# A nanobody against a bacterial DUF1858 protein

The starting design is a nanobody that sits against a bacterial DUF1858 domain-containing protein using all three CDRs and part of its framework.

Target: MTETKTTFHKDMIIGEVLKLRPEAERVIEKYFGTGCFTCPGMKMESISFGALMHGVDPEAIVKELNELP

Starting nanobody: QVQLQESGGGLVQAGGSLRLSCAASGRIRRILYMGWFRQAPGKEREFVATISWEDGYTYYTDSVKGRFTISRDNAKNTVYLQMNSLKPDDTAVYYCAANARDDDYYDDLYADVYWGQGTQVTVSS

Folding the sequences together gives this model.
């Protein structure tokens, strides 16, 4: 039986994701670019909203986040 | 629920200007971002512009930089899009979007995306 609850969800605020798992930083950088961490406010948006802005699939981001050790 | 109401769309000649407004109402705990997306017939919806609510930083898709200006009025929970030098390629339904919380969830972990119903912008050549 597969665990149906993920650690991360697309509607989570990016700053809260990073607080829970600092390693998530490199996944976020991969999809949004390293410049995003110097922008005020990036950590205050949800993964889903950031994905909409960047034209990327939020499910791909969440899948990779949930694969972190 | 957070409700978004757009206004200001219409028909304009190329080179003209329009100003869109979008007011957020309902049970708003906190707005994180508001912005604009657009969808032309037969195309995917695309990002146009967004503004971070607390800090006021703006982000634009490349095709509108220098022509469109996003702004906000925090007291009215309203975002604006000033569209100048309009081109026929700007013709689309413009959707307001908000990244916001409508309740104090049991923690500050989540924010949802809310959408308006859209306002038509038509730029004639």
């Amino acid at each position: 039986m597969t665990e149906t609850k993920t650690t991360f969800h697309k509607d989570m605020i990016i700053g809260e994701v990073l607080k829970l798992r600092p390693e998530a930083e490199r996944v976020i950088e991969k999809y949004f670019g390293t410049g995003c961490f110097t922008c005020p406010g990036m950590k205050m948006e949800s993964i889903s909203f950031g994905a909409l802005m960047h034209g990327v699939d939020p499910e791909a981001i969440v899948k990779e986040l949930n694969e972190l050790p | 629920q957070v409700q978004l109401q757009e206004s200001g769309g219409g028909l304009v000649q190329a080179g003209g200007s329009l100003r869109l407004s979008c007011a957020a109402s309902g049970r708003i705990r906190r707005i994180l971002y508001m912005g604009w997306f657009r969808q032309a017939p037969g195309k995917e919806r695309e990002f146009v512009a967004t503004i971070s609510w607390e800090d006021g930083y703006t982000y634009y898709t490349d095709s509108v930089k220098g022509r469109f200006t996003i702004s906000r009025d925090n007291a009215k929970n309203t975002v604006y899009l000033q569209m100048n030098s309009l081109k026929p390629d700007d013709t689309a339904v413009y959707y307001c979007a908000a990244n916001a919380r409508d309740d104090d969830y049991y923690d500050d972990l989540y924010a949802d995306v809310y959408w308006g119903q859209g306002t038509q912008v038509t730029v004639s050549s």

Numbering runs sequentially along each chain, without an antibody scheme. All structures and effects here come from computation, and none from experiment.

The binder's CDR3 lies along target residues His9 to Glu16, making backbone hydrogen bonds with Asp11 and Ile13. Framework and CDR side chains cover a target helix bearing Phe49, Leu52 and Met53, while CDR1 and CDR2 reach the target's Pro40–Gly41 loop. Each step mutates the best design so far, the incumbent, and is judged against it.

## The CDR2 edge and the surface around target Ile13

We begin with E54D in CDR2, where the glutamate has no lasting contact with the target. If you make this mutation, predicted binding stays about the same, and the starting design is retained. The aspartate finds no partner either, which probably explains why shortening the side chain matters so little.

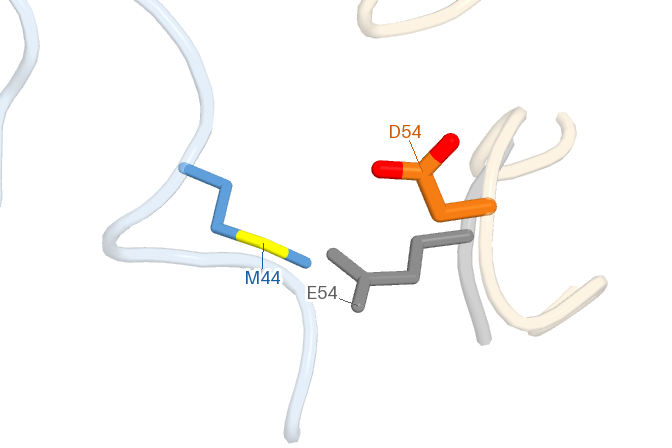
E54D near target Met44, with the old side chain gray, the new one orange and the target blue. Here and below, any dashes link polar atoms that lie close in one sampled model; some don't hold up in repeat predictions, and the text doesn't count them.

Next comes L32Y/N99S. Binder Leu32 rests on target Ile13, while binder Asn99 hydrogen-bonds to the backbone and side chain of target Ser46 and lies against Phe49. The pair seems strongly unfavorable to predicted binding and is dropped. The variant cannot be placed reliably. Serine may be too short for those bonds, or tyrosine too bulky for its site.

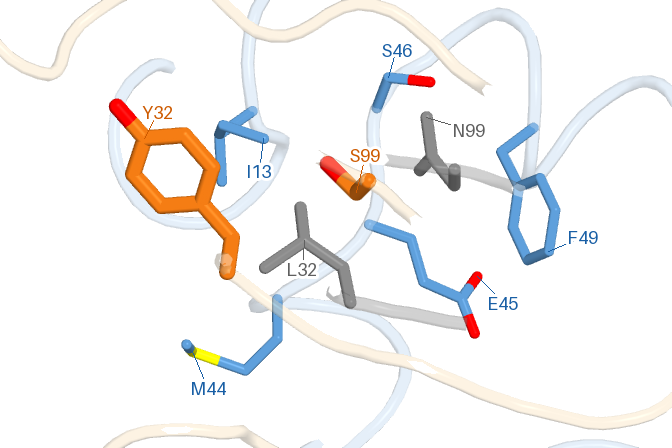
L32Y/N99S with target Ile13, Met44, Ser46 and Phe49.

In E54D/L109R, the earlier CDR2 mutation joins one at binder Leu109, which touches target Met12 and Glu16 and shares a backbone hydrogen bond with Ile13. Bearing both, the binder is predicted to bind more strongly and becomes the incumbent. Arg109 keeps the backbone bond and lies against Glu16, while Asp54 remains unengaged. Since E54D alone was neutral, the arginine is the likelier cause, perhaps by complementing the glutamate's negative charge.

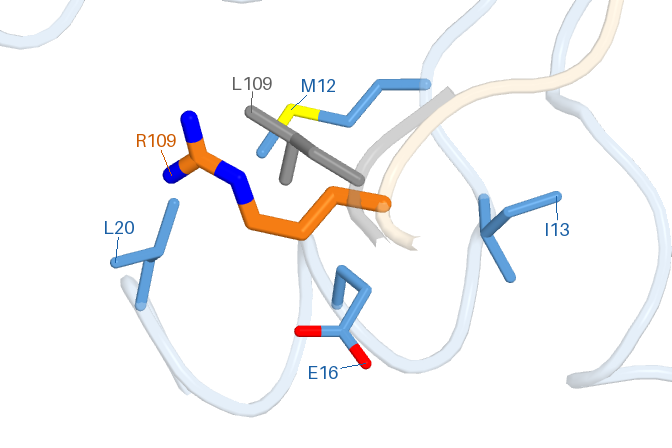
L109R with target Met12, Ile13, Glu16 and Leu20.

## Along CDR3

V113I adds one carbon to a binder valine seated against target Ser48, Phe49 and Leu52. When it is applied, binding is expected to weaken sharply, so valine stays. No trustworthy arrangement of the complex emerges, and I suspect this site on the helix has little spare room.

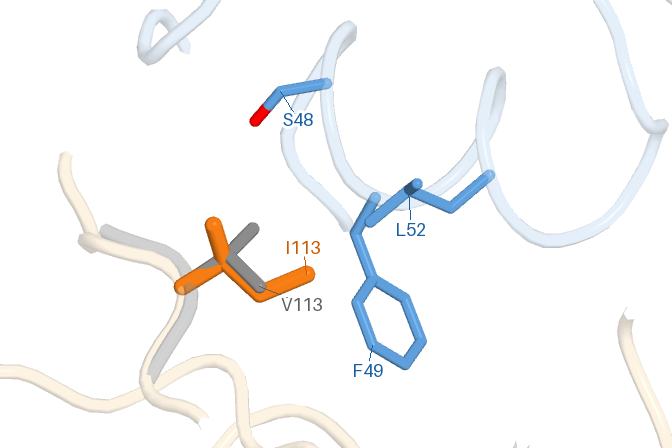
V113I laid onto the earlier design's pose, with target Ser48, Phe49 and Leu52.

Here we examine Y105T, at a CDR3 tyrosine without a persistent target contact. Computed binding is enhanced, and the mutation is carried forward. Threonine makes no stable contact either, and binder Thr50 loses its packing against target Phe49. The contacts do not explain this gain.

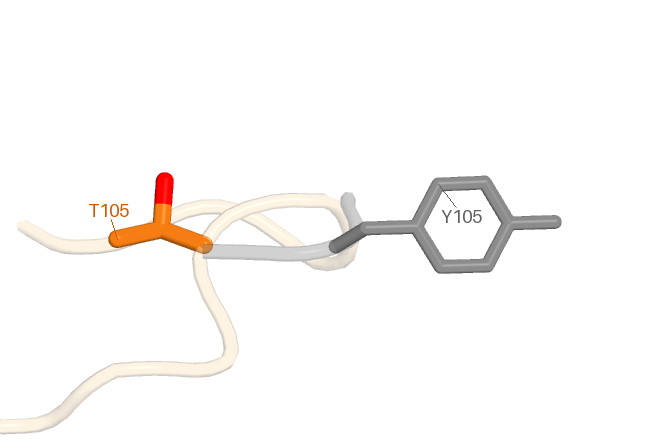
Y105T, with the old binder laid onto the new pose and no target residue close enough to draw.

## The target loops around Pro40 and Asp11

Y59H changes a CDR2 tyrosine that, in the incumbent, only grazes target Cys39, Pro40, Gly41 and Met53. In sum, predicted binding moves in neither direction, and the incumbent stands. Histidine settles against Met53, so a smaller ring is apparently enough.

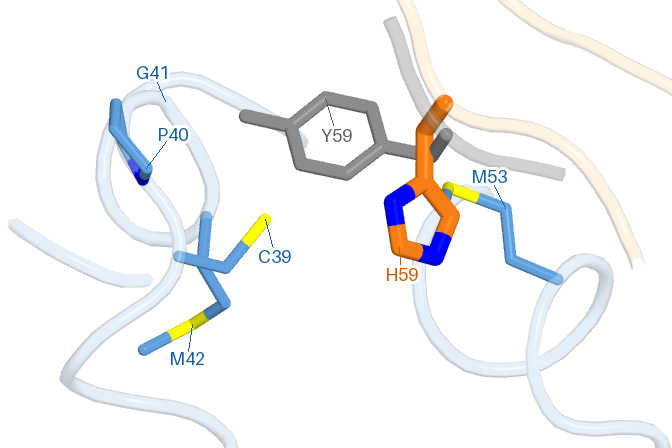
Y59H with target Cys39, Pro40, Gly41 and Met53.

Y110L replaces the CDR3 ring that lies across target His9, Asp11 and Met12. Make this mutation and modelled binding drops steeply, so it is discarded. The binder's position becomes uncertain. Leucine is hydrophobic but plausibly cannot supply the broad, flat surface that tyrosine offers this loop.

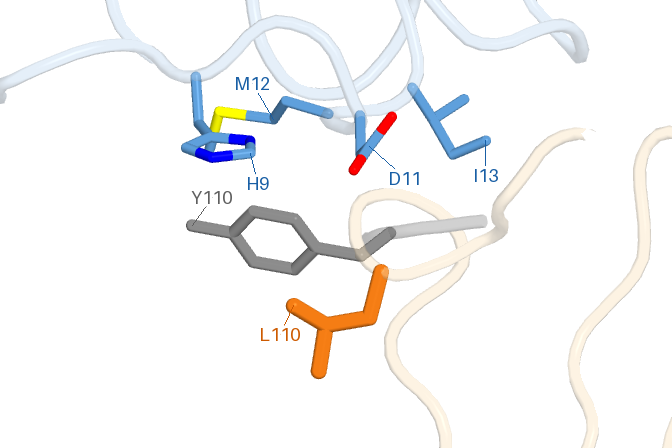
Y110L laid onto the earlier design's pose, with target His9, Asp11, Met12 and Ile13.

Y59V returns to binder Tyr59 and its glancing contacts with the target's Pro40 loop and Met53. It appears inconsequential for predicted binding, and tyrosine remains. Valine, like histidine, leans on Met53, suggesting that this position needs no aromatic ring at all.

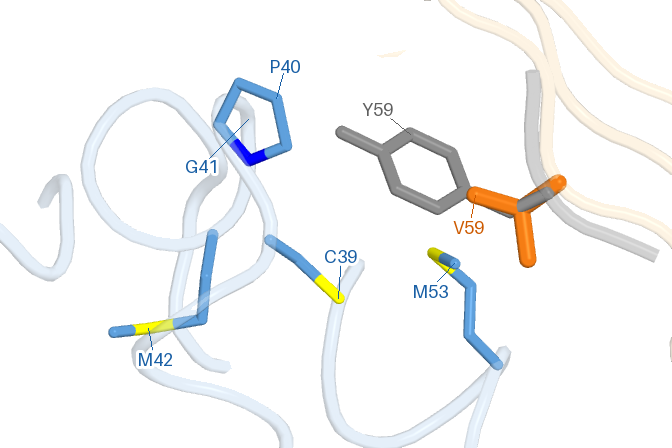
Y59V with target Cys39, Pro40, Gly41 and Met53.

R109Y/A111R alters both CDR3 residues that pair with the backbone of the target's Asp11 loop. Arg109 bonds to target Ile13 and, in this incumbent, touches Met12 and Glu16; Ala111 bonds to target Asp11. With these substitutions, the binder is predicted to bind far less strongly, and neither is kept. The model gives no dependable binding geometry. Losing the charge beside Glu16 or adding a long side chain at 111 could be responsible.

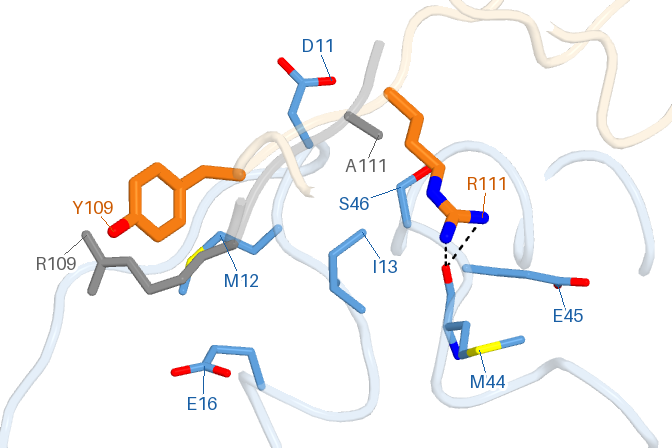
R109Y/A111R with target residues including Asp11, Met12, Ile13 and Glu16.

## CDR1 and the surface around target Met44

In Y33W/D55N, binder Tyr33 starts out hydrogen-bonded to the backbone of target Gly41 and pressed against Met44, Glu45 and Phe49, while binder Asp55 has no regular partner. When both mutations are applied, computed binding weakens greatly, and the incumbent holds. The variant has no well-defined placement. Tryptophan may be too wide here, although the lost charge at 55 could also matter.

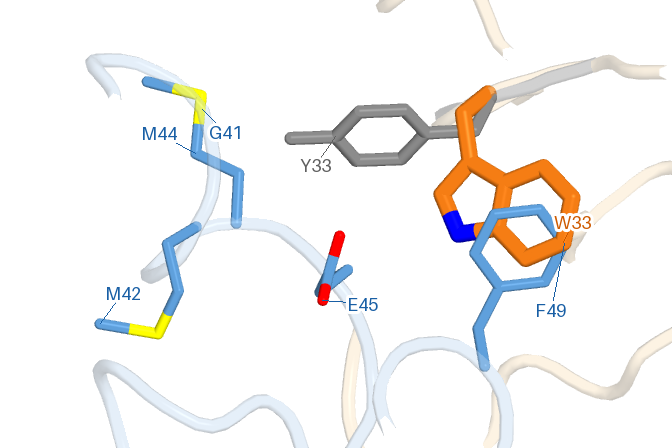
Y33W laid onto the earlier design's pose, with target Gly41, Met44, Glu45 and Phe49.

Now consider L32I/Y57V. Binder Leu32 brushes target Ile13 and Met44, and binder Tyr57 rests on target Pro40. Predicted binding is diminished, and the pair is set aside. Ile32 packs against Met44, but Val57 loses steady contact with the target. Aromatic rings stack well on proline, so that loss may outweigh any gain at 32.

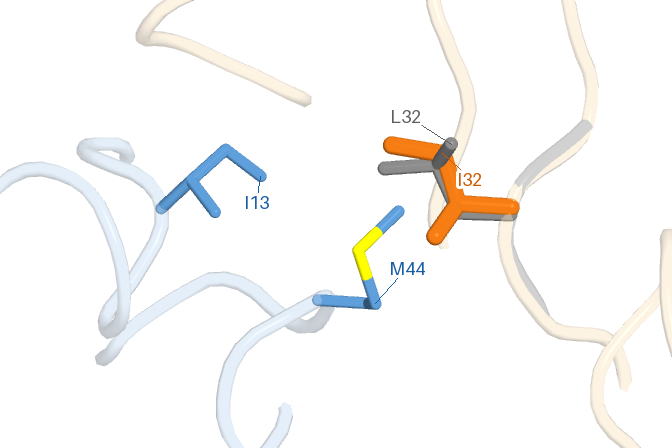
L32I with target Ile13 and Met44.

Y33I/D112S replaces binder Tyr33, with its bond to target Gly41 and its packing on Met44, Glu45 and Phe49, together with binder Asp112, which sits near the similarly charged target Asp11. The net direction of predicted binding is upward, making this the incumbent. Ile33 keeps the Glu45 and Phe49 contacts but gives up Gly41 and Met44. Ser112 only skims Asp11, and binder Thr50 regains target Phe49. Relief of charge repulsion is an attractive explanation, though neither mutation is tested alone.

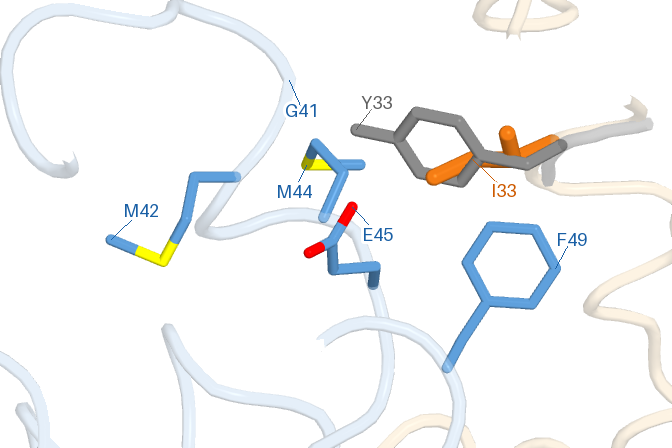
Y33I with target Gly41, Met44, Glu45 and Phe49.

## The base of CDR3, facing target Asp11 and Phe49

N99M/S112H changes binder Asn99, which bonds to target Ser46 and touches Phe49, and binder Ser112, lightly in contact with target Asp11. If you make both mutations, predicted binding falls a long way, so they are left behind. The complex cannot be modelled with confidence. Methionine cannot reproduce asparagine's hydrogen bonds, a reading that also fits N99S, but both replacements come with a second mutation.

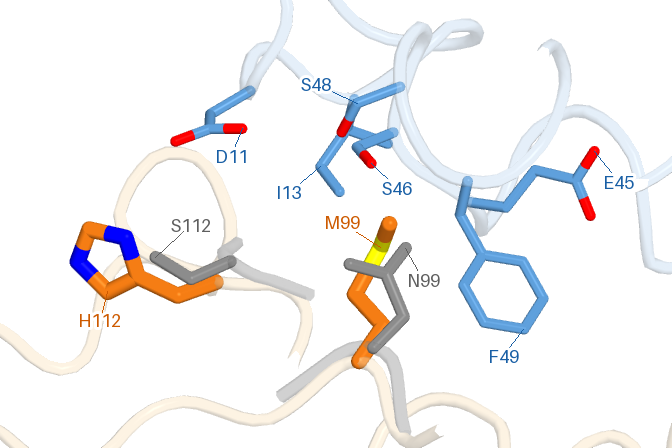
N99M/S112H laid onto the earlier design's pose, with target residues including Asp11, Ser46 and Phe49.

A111Y puts a ring on the binder alanine whose backbone bonds to target Asp11. It seems to make little difference to computed binding and is not adopted. Tyr111 keeps that bond and reaches target Ile13, while binder Leu32 packs against target Met44 and binder Ser112 hydrogen-bonds to Asp11. The extra contacts bring no evident benefit, but they suggest that bulk at 111 alone does not explain the R109Y/A111R result.

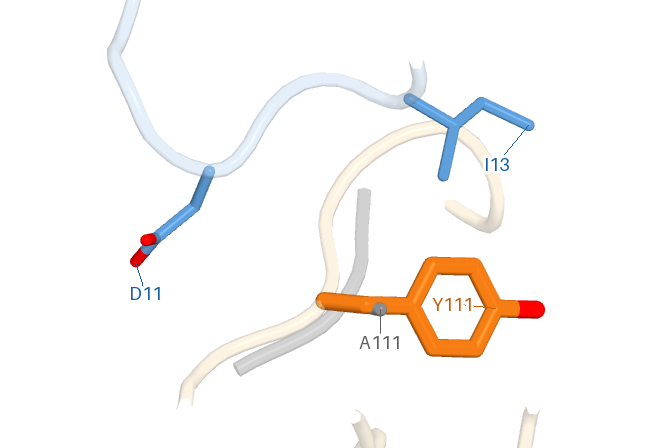
A111Y with target Asp11 and Ile13.

S112T/V113Q changes two binder neighbors: Ser112, just touching target Asp11, and Val113, nestled against target Ser48, Phe49 and Leu52. Carrying this pair, the binder is expected to bind much more weakly, and the incumbent is unchanged. Gln113 hydrogen-bonds to the backbone and side chain of Ser48 and keeps Phe49, but loses Leu52. Thr112 has no stable partner, and binder Ala97 gains contact with target Phe49. The new polar bonds may not repay the cost of stripping water from glutamine and losing hydrophobic packing, though threonine could share the blame.

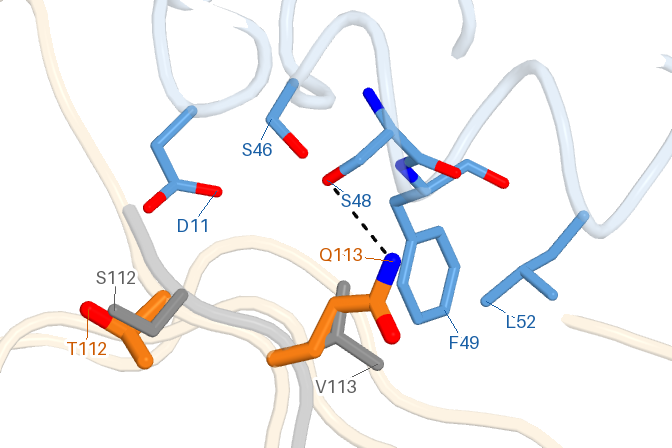
S112T/V113Q with target Asp11, Ser48, Phe49 and Leu52.

L32T/A97V involves two lightly engaged binder residues, Leu32 beside target Ile13 and Met44, and Ala97 beside target Phe49. When the pair is introduced, modelled binding weakens, and it is not retained. Val97 now presses on Phe49, while Thr32 only grazes Met44. Crowding at 97 or reduced hydrophobic cover at 32 could account for it, but the contacts cannot tell us which.

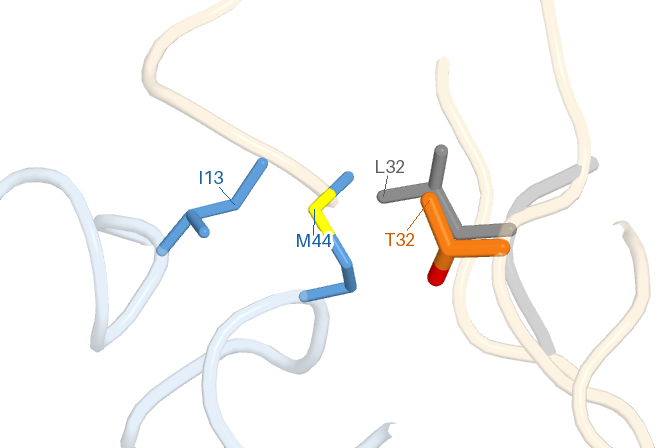
L32T with target Ile13 and Met44.

## The whole interface

The best design is the incumbent produced by Y33I/D112S, carrying Y33I/E54D/Y105T/L109R/D112S in all. It is predicted to bind far better than the start, and its interface is modelled with confidence.

Final nanobody: QVQLQESGGGLVQAGGSLRLSCAASGRIRRILIMGWFRQAPGKEREFVATISWDDGYTYYTDSVKGRFTISRDNAKNTVYLQMNSLKPDDTAVYYCAANARDDDTYDDRYASVYWGQGTQVTVSS

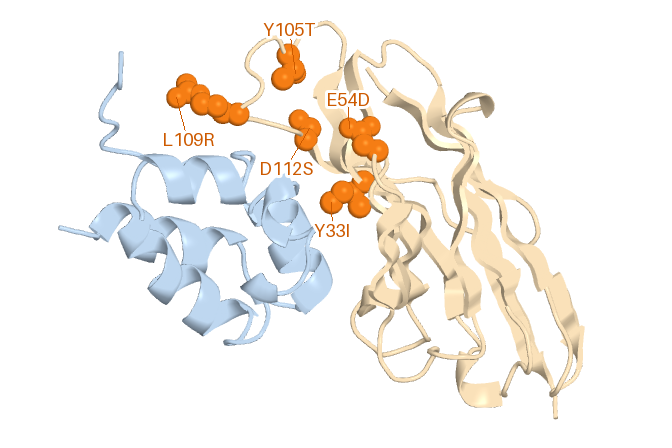
The final complex, with the target pale blue, the binder pale orange and side chains that differ from the start as orange spheres.

The predictions favor hydrophobic cover over target Phe49, Leu52 and Met53, supplied here by binder Ile33, Phe37, Phe47, Thr50, Tyr59, Val113 and Trp115. Position 113 does best with compact valine, whereas 59 accepts tyrosine, histidine or valine.

Along the target's Asp11 loop, they favor backbone pairing through binder positions 109 and 111, a broad tyrosine at 110, arginine at 109 beside target Glu16, and probably a small neutral residue at 112. On the less direct evidence of paired mutations, they also favor keeping binder Asn99 bonded to target Ser46 and binder Tyr57 against target Pro40.

The clearest things to avoid, by these predictions, are enlarging binder Val113 and trading Tyr110 for leucine. Tryptophan at 33, replacements for Leu32 or Asn99, and a negative charge beside target Asp11 are also suspect, although none is tested in isolation.